The target is a DUF4164 domain-containing protein from Hyphomicrobiales, and the sequence used here may be just one domain of it. The site is a helical surface mixing hydrophobic patches with charged side chains, many of them acidic.

Target sequence: MAGTRTLSEIEARIGIIQDNIRQLIEQATATSGAESEALVSDRIAQQTEELERLTHERDALAKKTS

The starting binder, an antibody Fv: VH: QVQLVQSGAEVKKPGSSVKVSCKASGGSISSSIISWVRQAPGQGLEWMGWIIPIVGTTNYAQKFQGRVIITADESSNTAYMELNSLKSEDTAVYYCAKLLRGYGTDSPGLGVWAFGIWGQGTMVTVSS VL: DIVLTQTPLSLPVSLGDQASISCRSSQSLVNIIGDTRLHWYLQKPGQSPKLLIYKASNRASGVPDRFSGSGSGTDFTLKISRVEAEDLGVYFCSQGLRYSSFTFGAGTKLELK

Here is the predicted structure of the unmutated complex.
């Protein structure tokens, strides 16, 4: 069965991505290095793309339940 | 689609602070990366920092570290840039910009750190 | 910080001319996956900058095909095959390789002779 996400599940996934972004920056600061920062830059962009998908899904679900 | 509308021009004295607003319409800023870039008269562009509103994470250019504070209010769909301890060399047009999404390219899913949508700019004049 | 050097700083043209603008980076702008993080903007008089080209060679939405970008590594070129009046203004290259530092070239003013 294709998973139908609840608002609670979407918000939990958003929280995970928020934590991932915070960790990416903390790790780059701790390890320092131009090569590492370029990799982190790409990962931040990937994570914000996923956030965009999740926030669209959240907003669509909230609209249905109102 | 998304539009960014900034607050009006300001005239400030040295040593004071300015807070510029950037309100989005046609889409949410929550999951976006919102950058601030300034341009002194007749000069080029200078990046100041960015925020991801839903995360609350900021990153500031080294030149402005300690003087700039970038914030966002998701409920009003507005980002803010505050610059403290103003000097005459801070006279500039201040822009907010939304980074381009990684869609619609040969490399989908990889973020592009390009400034895709810009506000109209806010002139801040610092004079004694 | 990555320094971007644009040449020329001023480019006088007649309408219909071909135009070529150079941007040289102090460091390679190719990330580990092979993507290039060099972008081009046009700022028309009295307006905000607008994105023209991203990742060296990809035209942004609504940008005419007379604009093309090329180059890799440290040397990049923006070309306009036939300059129109609406193309006049200042062109900036920028780099977005690292999340903590974004830099711009000084600009190239495309203007009528």
């Amino acid at each position: 069965m294709a998973g139908t996400r609840t608002l609670s599940e979407i918000e939990a996934r958003i929280g995970i991505i928020q934590d991932n972004i915070r960790q990416l920056i903390e790790q780059a600061t701790a390890t320092s290095g131009a090569e590492s920062e370029a990799l982190v830059s790409d990962r931040i962009a990937q994570q914000t793309e996923e956030l965009e998908r999740l926030t669209h899904e959240r907003d669509a679900l909230a609209k249905k339940t109102s | 689609q998304v539009q960014l509308v900034q607050s009006g021009a300001e005239v400030k004295k040295p040593g004071s602070s300015v807070k510029v607003s950037c309100k989005a319409s046609g889409g949410s800023i929550s999951s976006s990366i919102i950058s601030w870039v300034r341009q002194a008269p007749g000069q080029g562009l200078e990046w100041m920092g960015w925020i991801i509103p839903i995360v609350g994470t900021t990153n500031y250019a080294q030149k402005f570290q300690g003087r700039v504070i970038i914030t966002a209010d998701e409920s009003s769909n507005t980002a803010y840039m505050e610059l403290n301890s103003l000097k005459s060399e801070d006279t500039a047009v201040y822009y907010c910009a939304k980074l381009l999404r990684g869609y619609g390219t040969d490399s989908p899913g990889l973020g592009v750190w390009a400034f895709g949508i810009w506000g109209q700019g806010t002139m801040v004049t610092v004079s004694s | 910080d990555i320094v971007l050097t644009q040449t020329p700083l001023s480019l006088p043209v007649s309408l219909g001319d071909q135009a070529s603008i150079s941007c040289r980076s102090s460091q390679s702008l190719v990330n580990i996956i092979g993507d290039t993080r060099l972008h081009w903007y046009l700022q028309k008089p009295g307006q905000s900058p607008k994105l023209l080209i991203y990742k060296a060679s990809n035209r942004a939405s609504g940008v005419p095909d007379r604009f093309s970008g090329s180059g890799s590594g440290t040397d990049f070129t923006l070309k306009i095959s036939r300059v129109e009046a609406e193309d006049l203004g200042v062109y900036f290259c920028s780099q977005g390789l690292r999340y903590s530092s974004f830099t711009f070239g000084a600009g190239t003013k495309l203007e009528l002779k």

H: and L: mark the antibody's heavy and light chains, numbered sequentially along each chain, and residues without a prefix belong to the target. All structures and effects here are computed, and none has been confirmed by experiment. Each variant is built on the best design so far, the incumbent, and compared with it.

The first variant combines H:Tyr103Arg and H:Leu110Phe in CDR-H3 with L:Leu97Tyr in CDR-L3, and is predicted to perform worse than the starting design. The original residues rest against Glu52 and Arg53, Gln46, and Ala38, respectively. The variant cannot be placed reliably on the target, so its contacts are unknown and no single replacement can be blamed.

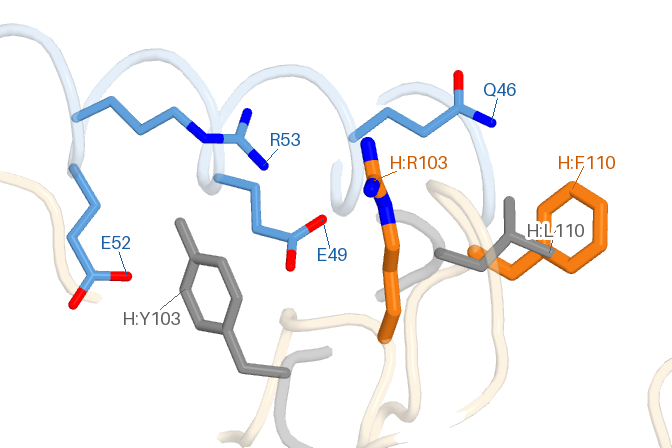
H:Tyr103Arg and H:Leu110Phe, laid onto the earlier pose near Gln46, Glu49, Glu52 and Arg53, with old side chains gray, new ones orange and target residues blue. Here and below, any dashes link polar atoms that lie close in one sampled model; the text follows the consensus of the predictions, so the two can differ.

According to the structural model, H:Ile54Met in CDR-H2 increases binding. Methionine keeps isoleucine's backbone hydrogen bond to Gln18 and its contact with Leu51, and also packs against Gln18. A longer, unbranched side chain probably fits this patch more easily. This becomes the incumbent.

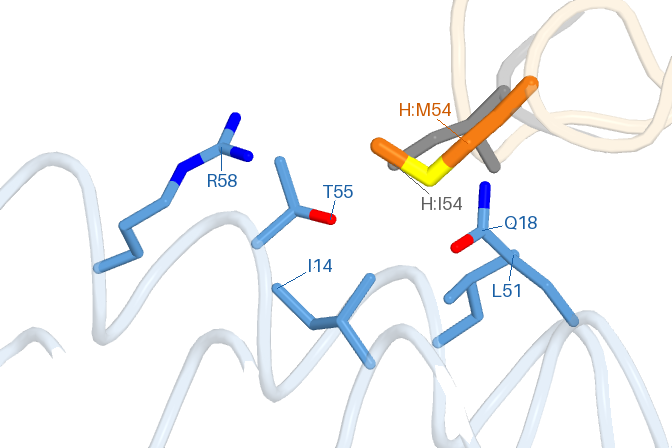
H:Ile54Met with Ile14, Gln18 and Leu51.

With H:Arg101Asn, H:Trp113Glu and L:Tyr99Ala together, predicted binding deteriorates sharply. In the incumbent, the arginine forms a salt bridge with Glu52, the tryptophan covers Ser41, Ile44 and Ala45, and the tyrosine spans Ala28, Glu37, Val40, Ser41 and Ile44. No dependable pose emerges, plausibly because so much contact surface is removed at once.

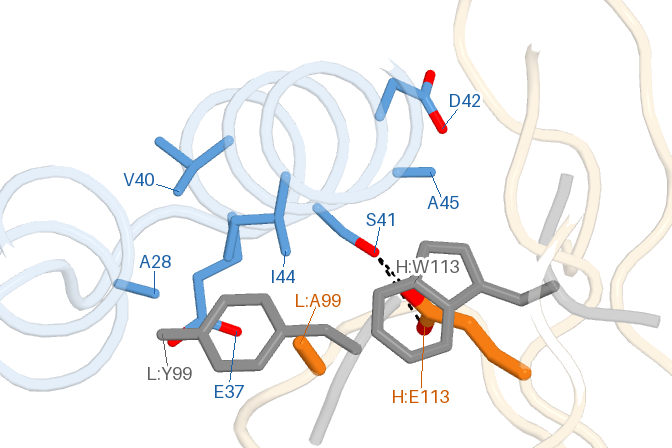
L:Tyr99Ala and H:Trp113Glu around Glu37, Ser41 and Ile44.

So here's the deal with L:Asn31Asp, L:Arg98Thr and L:Ser100Met: the variant is expected to bind far worse. The asparagine hydrogen-bonds to Asp42, the arginine lies against Ala34 and Glu37, and the serine hydrogen-bonds to Glu37. The new pose is uncertain, but adding a negative charge and removing a positive one probably suits this acidic stretch poorly.

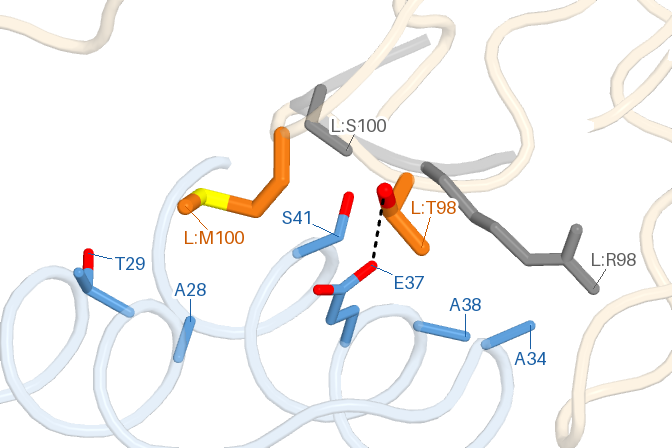
L:Arg98Thr and L:Ser100Met near Ala34, Glu37 and Ala38.

After H:Gly109Met in CDR-H3, the predicted affinity is lower. The glycine's backbone hydrogen bond to Glu49 disappears, as does that of neighboring H:Leu110, and methionine finds no lasting contact. The loop may need glycine's flexibility to present its backbone here.

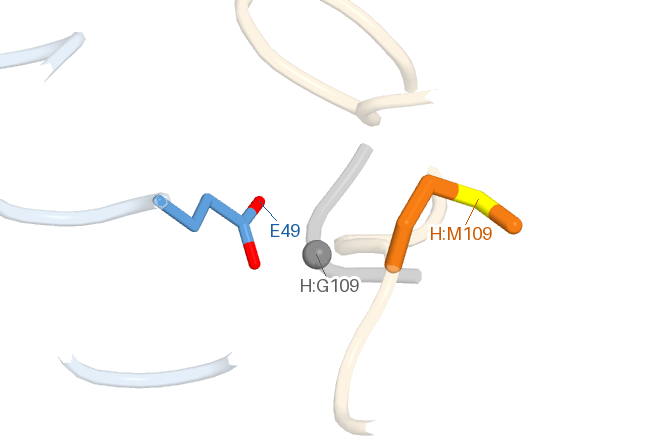
H:Gly109Met near Glu49, with the old binder laid onto the new pose.

With H:Ser31Tyr, H:Lys98Leu and H:Arg101Ser present, the binder's modelled hold loosens greatly. The tyrosine, in CDR-H1, adds contacts with Thr55 and His56. However, the salt bridges from H:Lys98 and H:Arg101 to Glu52 both vanish, along with the backbone bonds from H:Gly102 and H:Gly109 to Glu49. Those losses likely outweigh the gain.

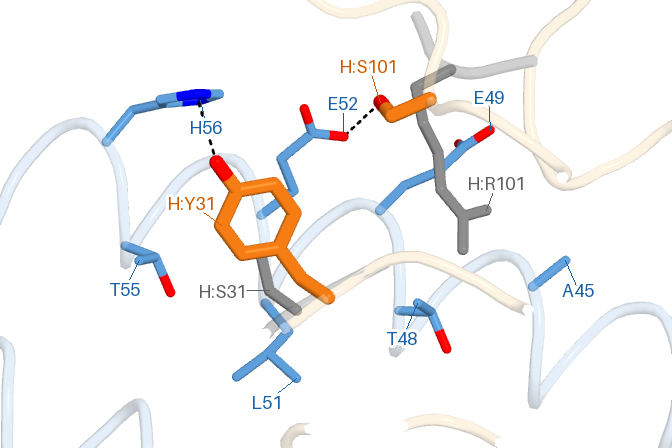
H:Ser31Tyr and H:Arg101Ser around Glu49, Glu52, Thr55 and His56.

Against the target, the L:Tyr99Phe variant is predicted to perform worse than the incumbent. The ring keeps most of its contacts but leaves Val40. Farther away, H:Tyr103 comes off Arg53 and His56, and H:Leu110 loses its bond to Glu49, although H:Arg101 gains contacts. The cost may lie in this rearrangement more than in the missing hydroxyl itself.

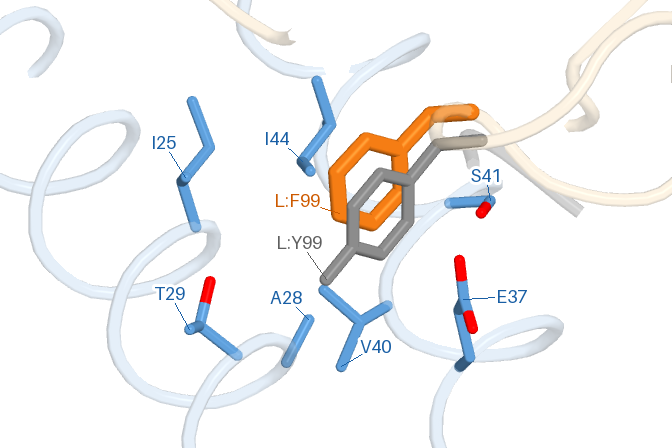
L:Tyr99Phe with Ala28, Glu37, Val40, Ser41 and Ile44.

The model has H:Ser31Pro decreasing binding. Serine touches Leu51 and Glu52, while proline trades Leu51 for Thr55. Both H:Gly109 and H:Leu110 also lose their backbone bonds to Glu49.

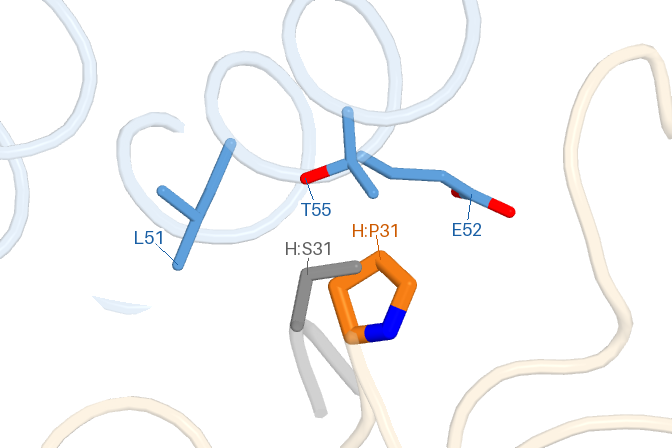
H:Ser31Pro beside Leu51, Glu52 and Thr55.

Computed binding deteriorates after H:Ile33Ser, H:Thr57Met and L:Ser100Asn. Methionine adds Arg22 to threonine's contact with Ile25, but the small serine only grazes Thr48, where isoleucine packs properly. Asparagine still hydrogen-bonds to Glu37, though no longer through its backbone, and H:Gly109 releases Glu49. Any of these losses could contribute.

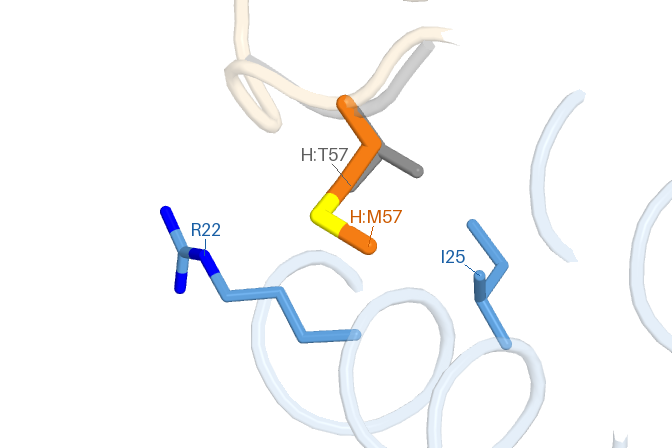
H:Thr57Met with Arg22 and Ile25.

As for H:Pro108Met in CDR-H3, it is expected to bind far worse. Proline only brushes Glu49 and methionine makes no stable contact, yet the backbone bonds from H:Gly109 and H:Leu110 to Glu49 both go. My reading is that proline shapes the loop for its neighbors, so a residue can matter while hardly touching the target.

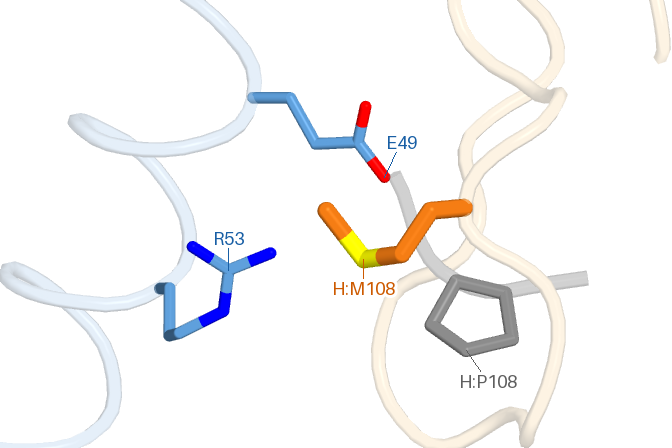
H:Pro108Met near Glu49 and Arg53.

After H:Gly104Glu, L:Ile32Ser and L:Tyr99Phe together, the predicted affinity is higher. Phenylalanine now keeps all of tyrosine's contacts and adds Ile25, serine touches Leu39 as isoleucine does, and position H:104 stays out of steady contact. H:Tyr103 leaves Arg53 and His56 and hydrogen-bonds to Glu52, while H:Lys98 loses its salt bridge. Since L:Tyr99Phe alone is unfavorable, context evidently matters, but the contacts don't say which replacement is responsible. All three carry forward.

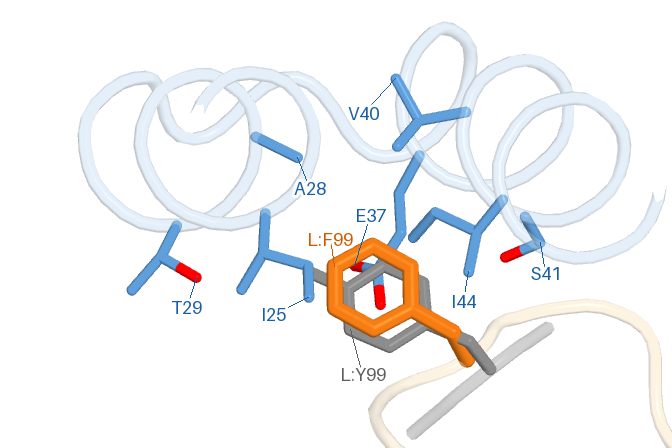
L:Tyr99Phe with Ile25, Ala28, Val40 and Ile44.

Provided L:Asn31Lys is present in CDR-L1, the modelled hold tightens. Asparagine's hydrogen bond to Asp42 becomes a salt bridge, and lysine also reaches the backbone of Ala38. A long, positive side chain appears to suit this spot, even though L:Phe99 loses its backbone bond to Ser41. This is the new incumbent.

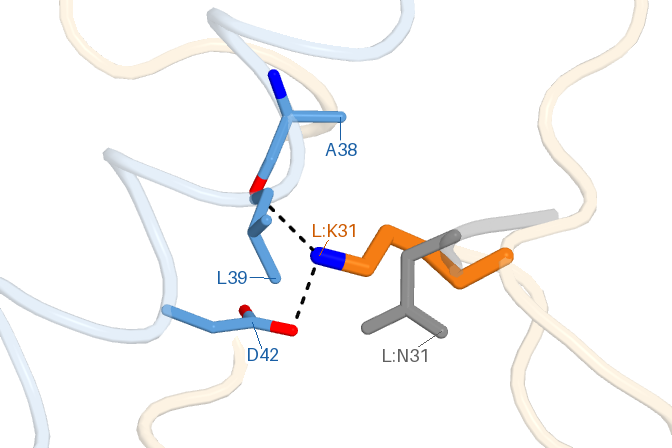
L:Asn31Lys with Ala38, Leu39 and Asp42.

The L:Arg37Asp variant, also in CDR-L1, is predicted to perform worse than the incumbent. Arginine's salt bridge to Asp42 is gone, and aspartate, carrying the same charge as that residue, makes no lasting contact. L:Ser32 picks up a hydrogen bond to Asp42, but H:Trp113 loses packing against Ser41 and Ala45.

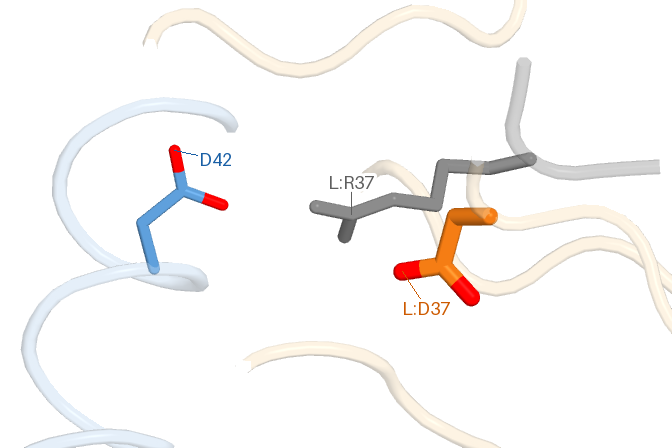
L:Arg37Asp and Asp42.

According to the model, H:Ser31Pro decreases binding on this incumbent too. This time proline keeps Leu51 and Glu52 and adds Thr55, and further contacts appear elsewhere, so the contacts don't explain the result. Proline's constrained backbone may simply suit CDR-H1 poorly.

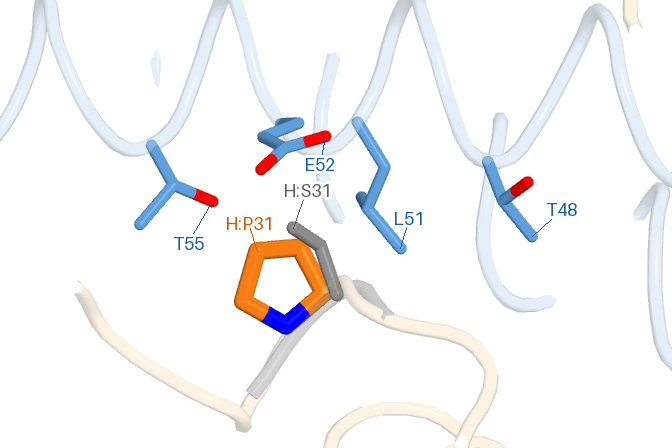
H:Ser31Pro with Thr48, Leu51, Glu52 and Thr55.

Predicted binding deteriorates with H:Arg101Thr. Arginine reaches Thr48 and Glu49 and forms a salt bridge with Glu52, whereas the shorter threonine reaches only Glu52, with a hydrogen bond. H:Lys98 regains its own salt bridge to Glu52, but H:Ile52 comes off Thr48. In this setting the compensation seems incomplete.

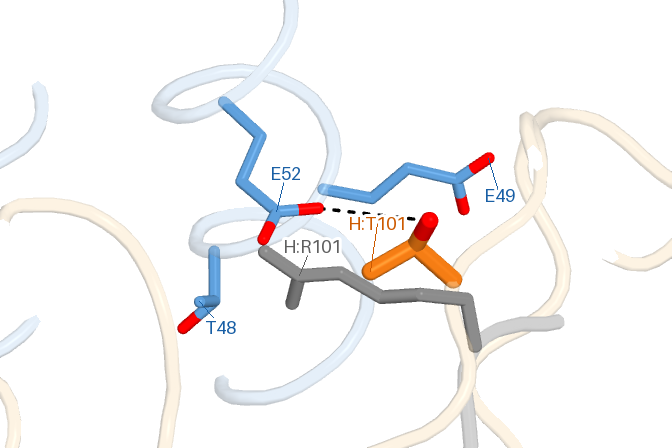
H:Arg101Thr with Thr48, Glu49 and Glu52.

Here's the deal with L:Lys31Met: it is expected to bind worse. Methionine has similar length but no charge, and it merely skims Leu39 and Asp42, with neither the salt bridge nor the bond to Ala38. That suggests lysine's charged tip is what counts.

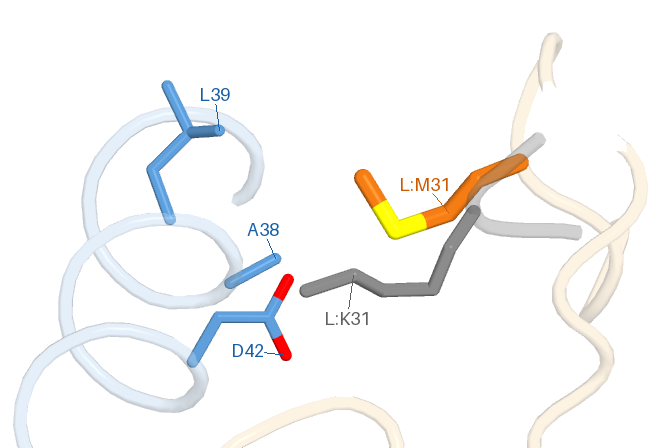
L:Lys31Met near Ala38, Leu39 and Asp42.

After H:Ile52Leu, H:Arg101Thr and H:Ala114Val together, the predicted affinity is higher. Leucine packs against Ile21 instead of Thr48, and valine, like alanine, has no steady target contact. Threonine hydrogen-bonds to Glu52 and this time keeps Glu49, while H:Lys98 again supplies the salt bridge. Because H:Arg101Thr alone is unfavorable, one or both companions presumably make the difference. The trio becomes the incumbent.

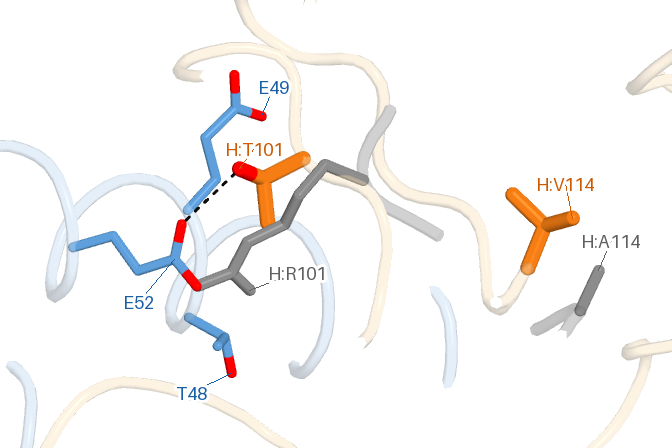
H:Arg101Thr and H:Ala114Val near Thr48, Glu49 and Glu52.

With H:Ser31Thr in place, the modelled hold loosens greatly. Threonine touches Leu51, Glu52 and Thr55 just as serine does, but H:Thr101 shifts from Glu49 and Glu52 toward Ala45, and H:Tyr103 leaves Arg53. The extra methyl group may be enough to disturb how CDR-H3 sits.

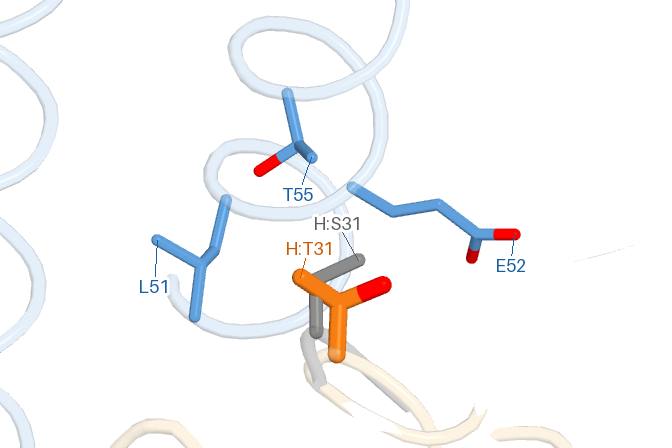
H:Ser31Thr against Leu51, Glu52 and Thr55.

The best design overall carries H:Ile52Leu, H:Ile54Met, H:Arg101Thr, H:Gly104Glu, H:Ala114Val, L:Asn31Lys, L:Ile32Ser and L:Tyr99Phe. It is predicted to bind far better than the starting design, and its interface is modelled with confidence.

Final sequence: VH: QVQLVQSGAEVKKPGSSVKVSCKASGGSISSSIISWVRQAPGQGLEWMGWILPMVGTTNYAQKFQGRVIITADESSNTAYMELNSLKSEDTAVYYCAKLLTGYETDSPGLGVWVFGIWGQGTMVTVSS VL: DIVLTQTPLSLPVSLGDQASISCRSSQSLVKSIGDTRLHWYLQKPGQSPKLLIYKASNRASGVPDRFSGSGSGTDFTLKISRVEAEDLGVYFCSQGLRFSSFTFGAGTKLELK

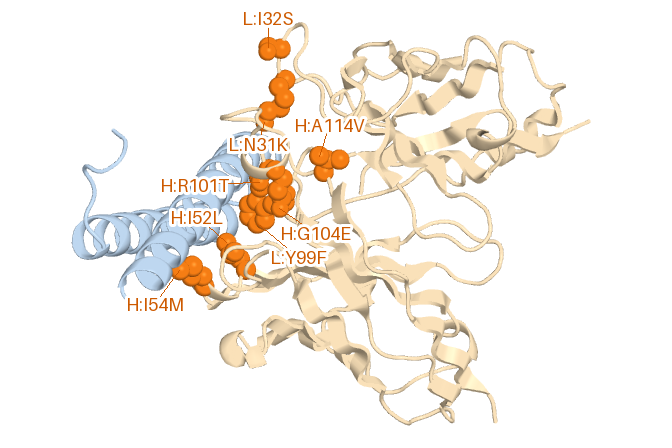
The final complex, with the target pale blue, the binder pale orange and side chains that differ from the start as orange spheres.

So what does this target want? The predictions favor positive side chains at L:31 and L:37 facing Asp42, and the best design also pairs H:Lys98 with Glu52 and L:Ser100 with Glu37. Glu49 is held largely by CDR-H3 backbone, which argues for keeping H:Pro108 and H:Gly109. The aromatic rings at H:113 and L:99 cover the patch around Ser41 and Ile44, a flexible methionine at H:54 suits Ile14, Gln18 and Leu51, and serine is preferred at H:31.

The predictions argue against acidic or neutral substitutes for the partners of Asp42, against proline or extra bulk at H:31, and against stripping several large contact residues at once. Treat L:Phe99 and H:Thr101 as favored only alongside their companion replacements. H:Glu104 also deserves caution, since it is never tested alone and ends up close to the like charge of Glu52.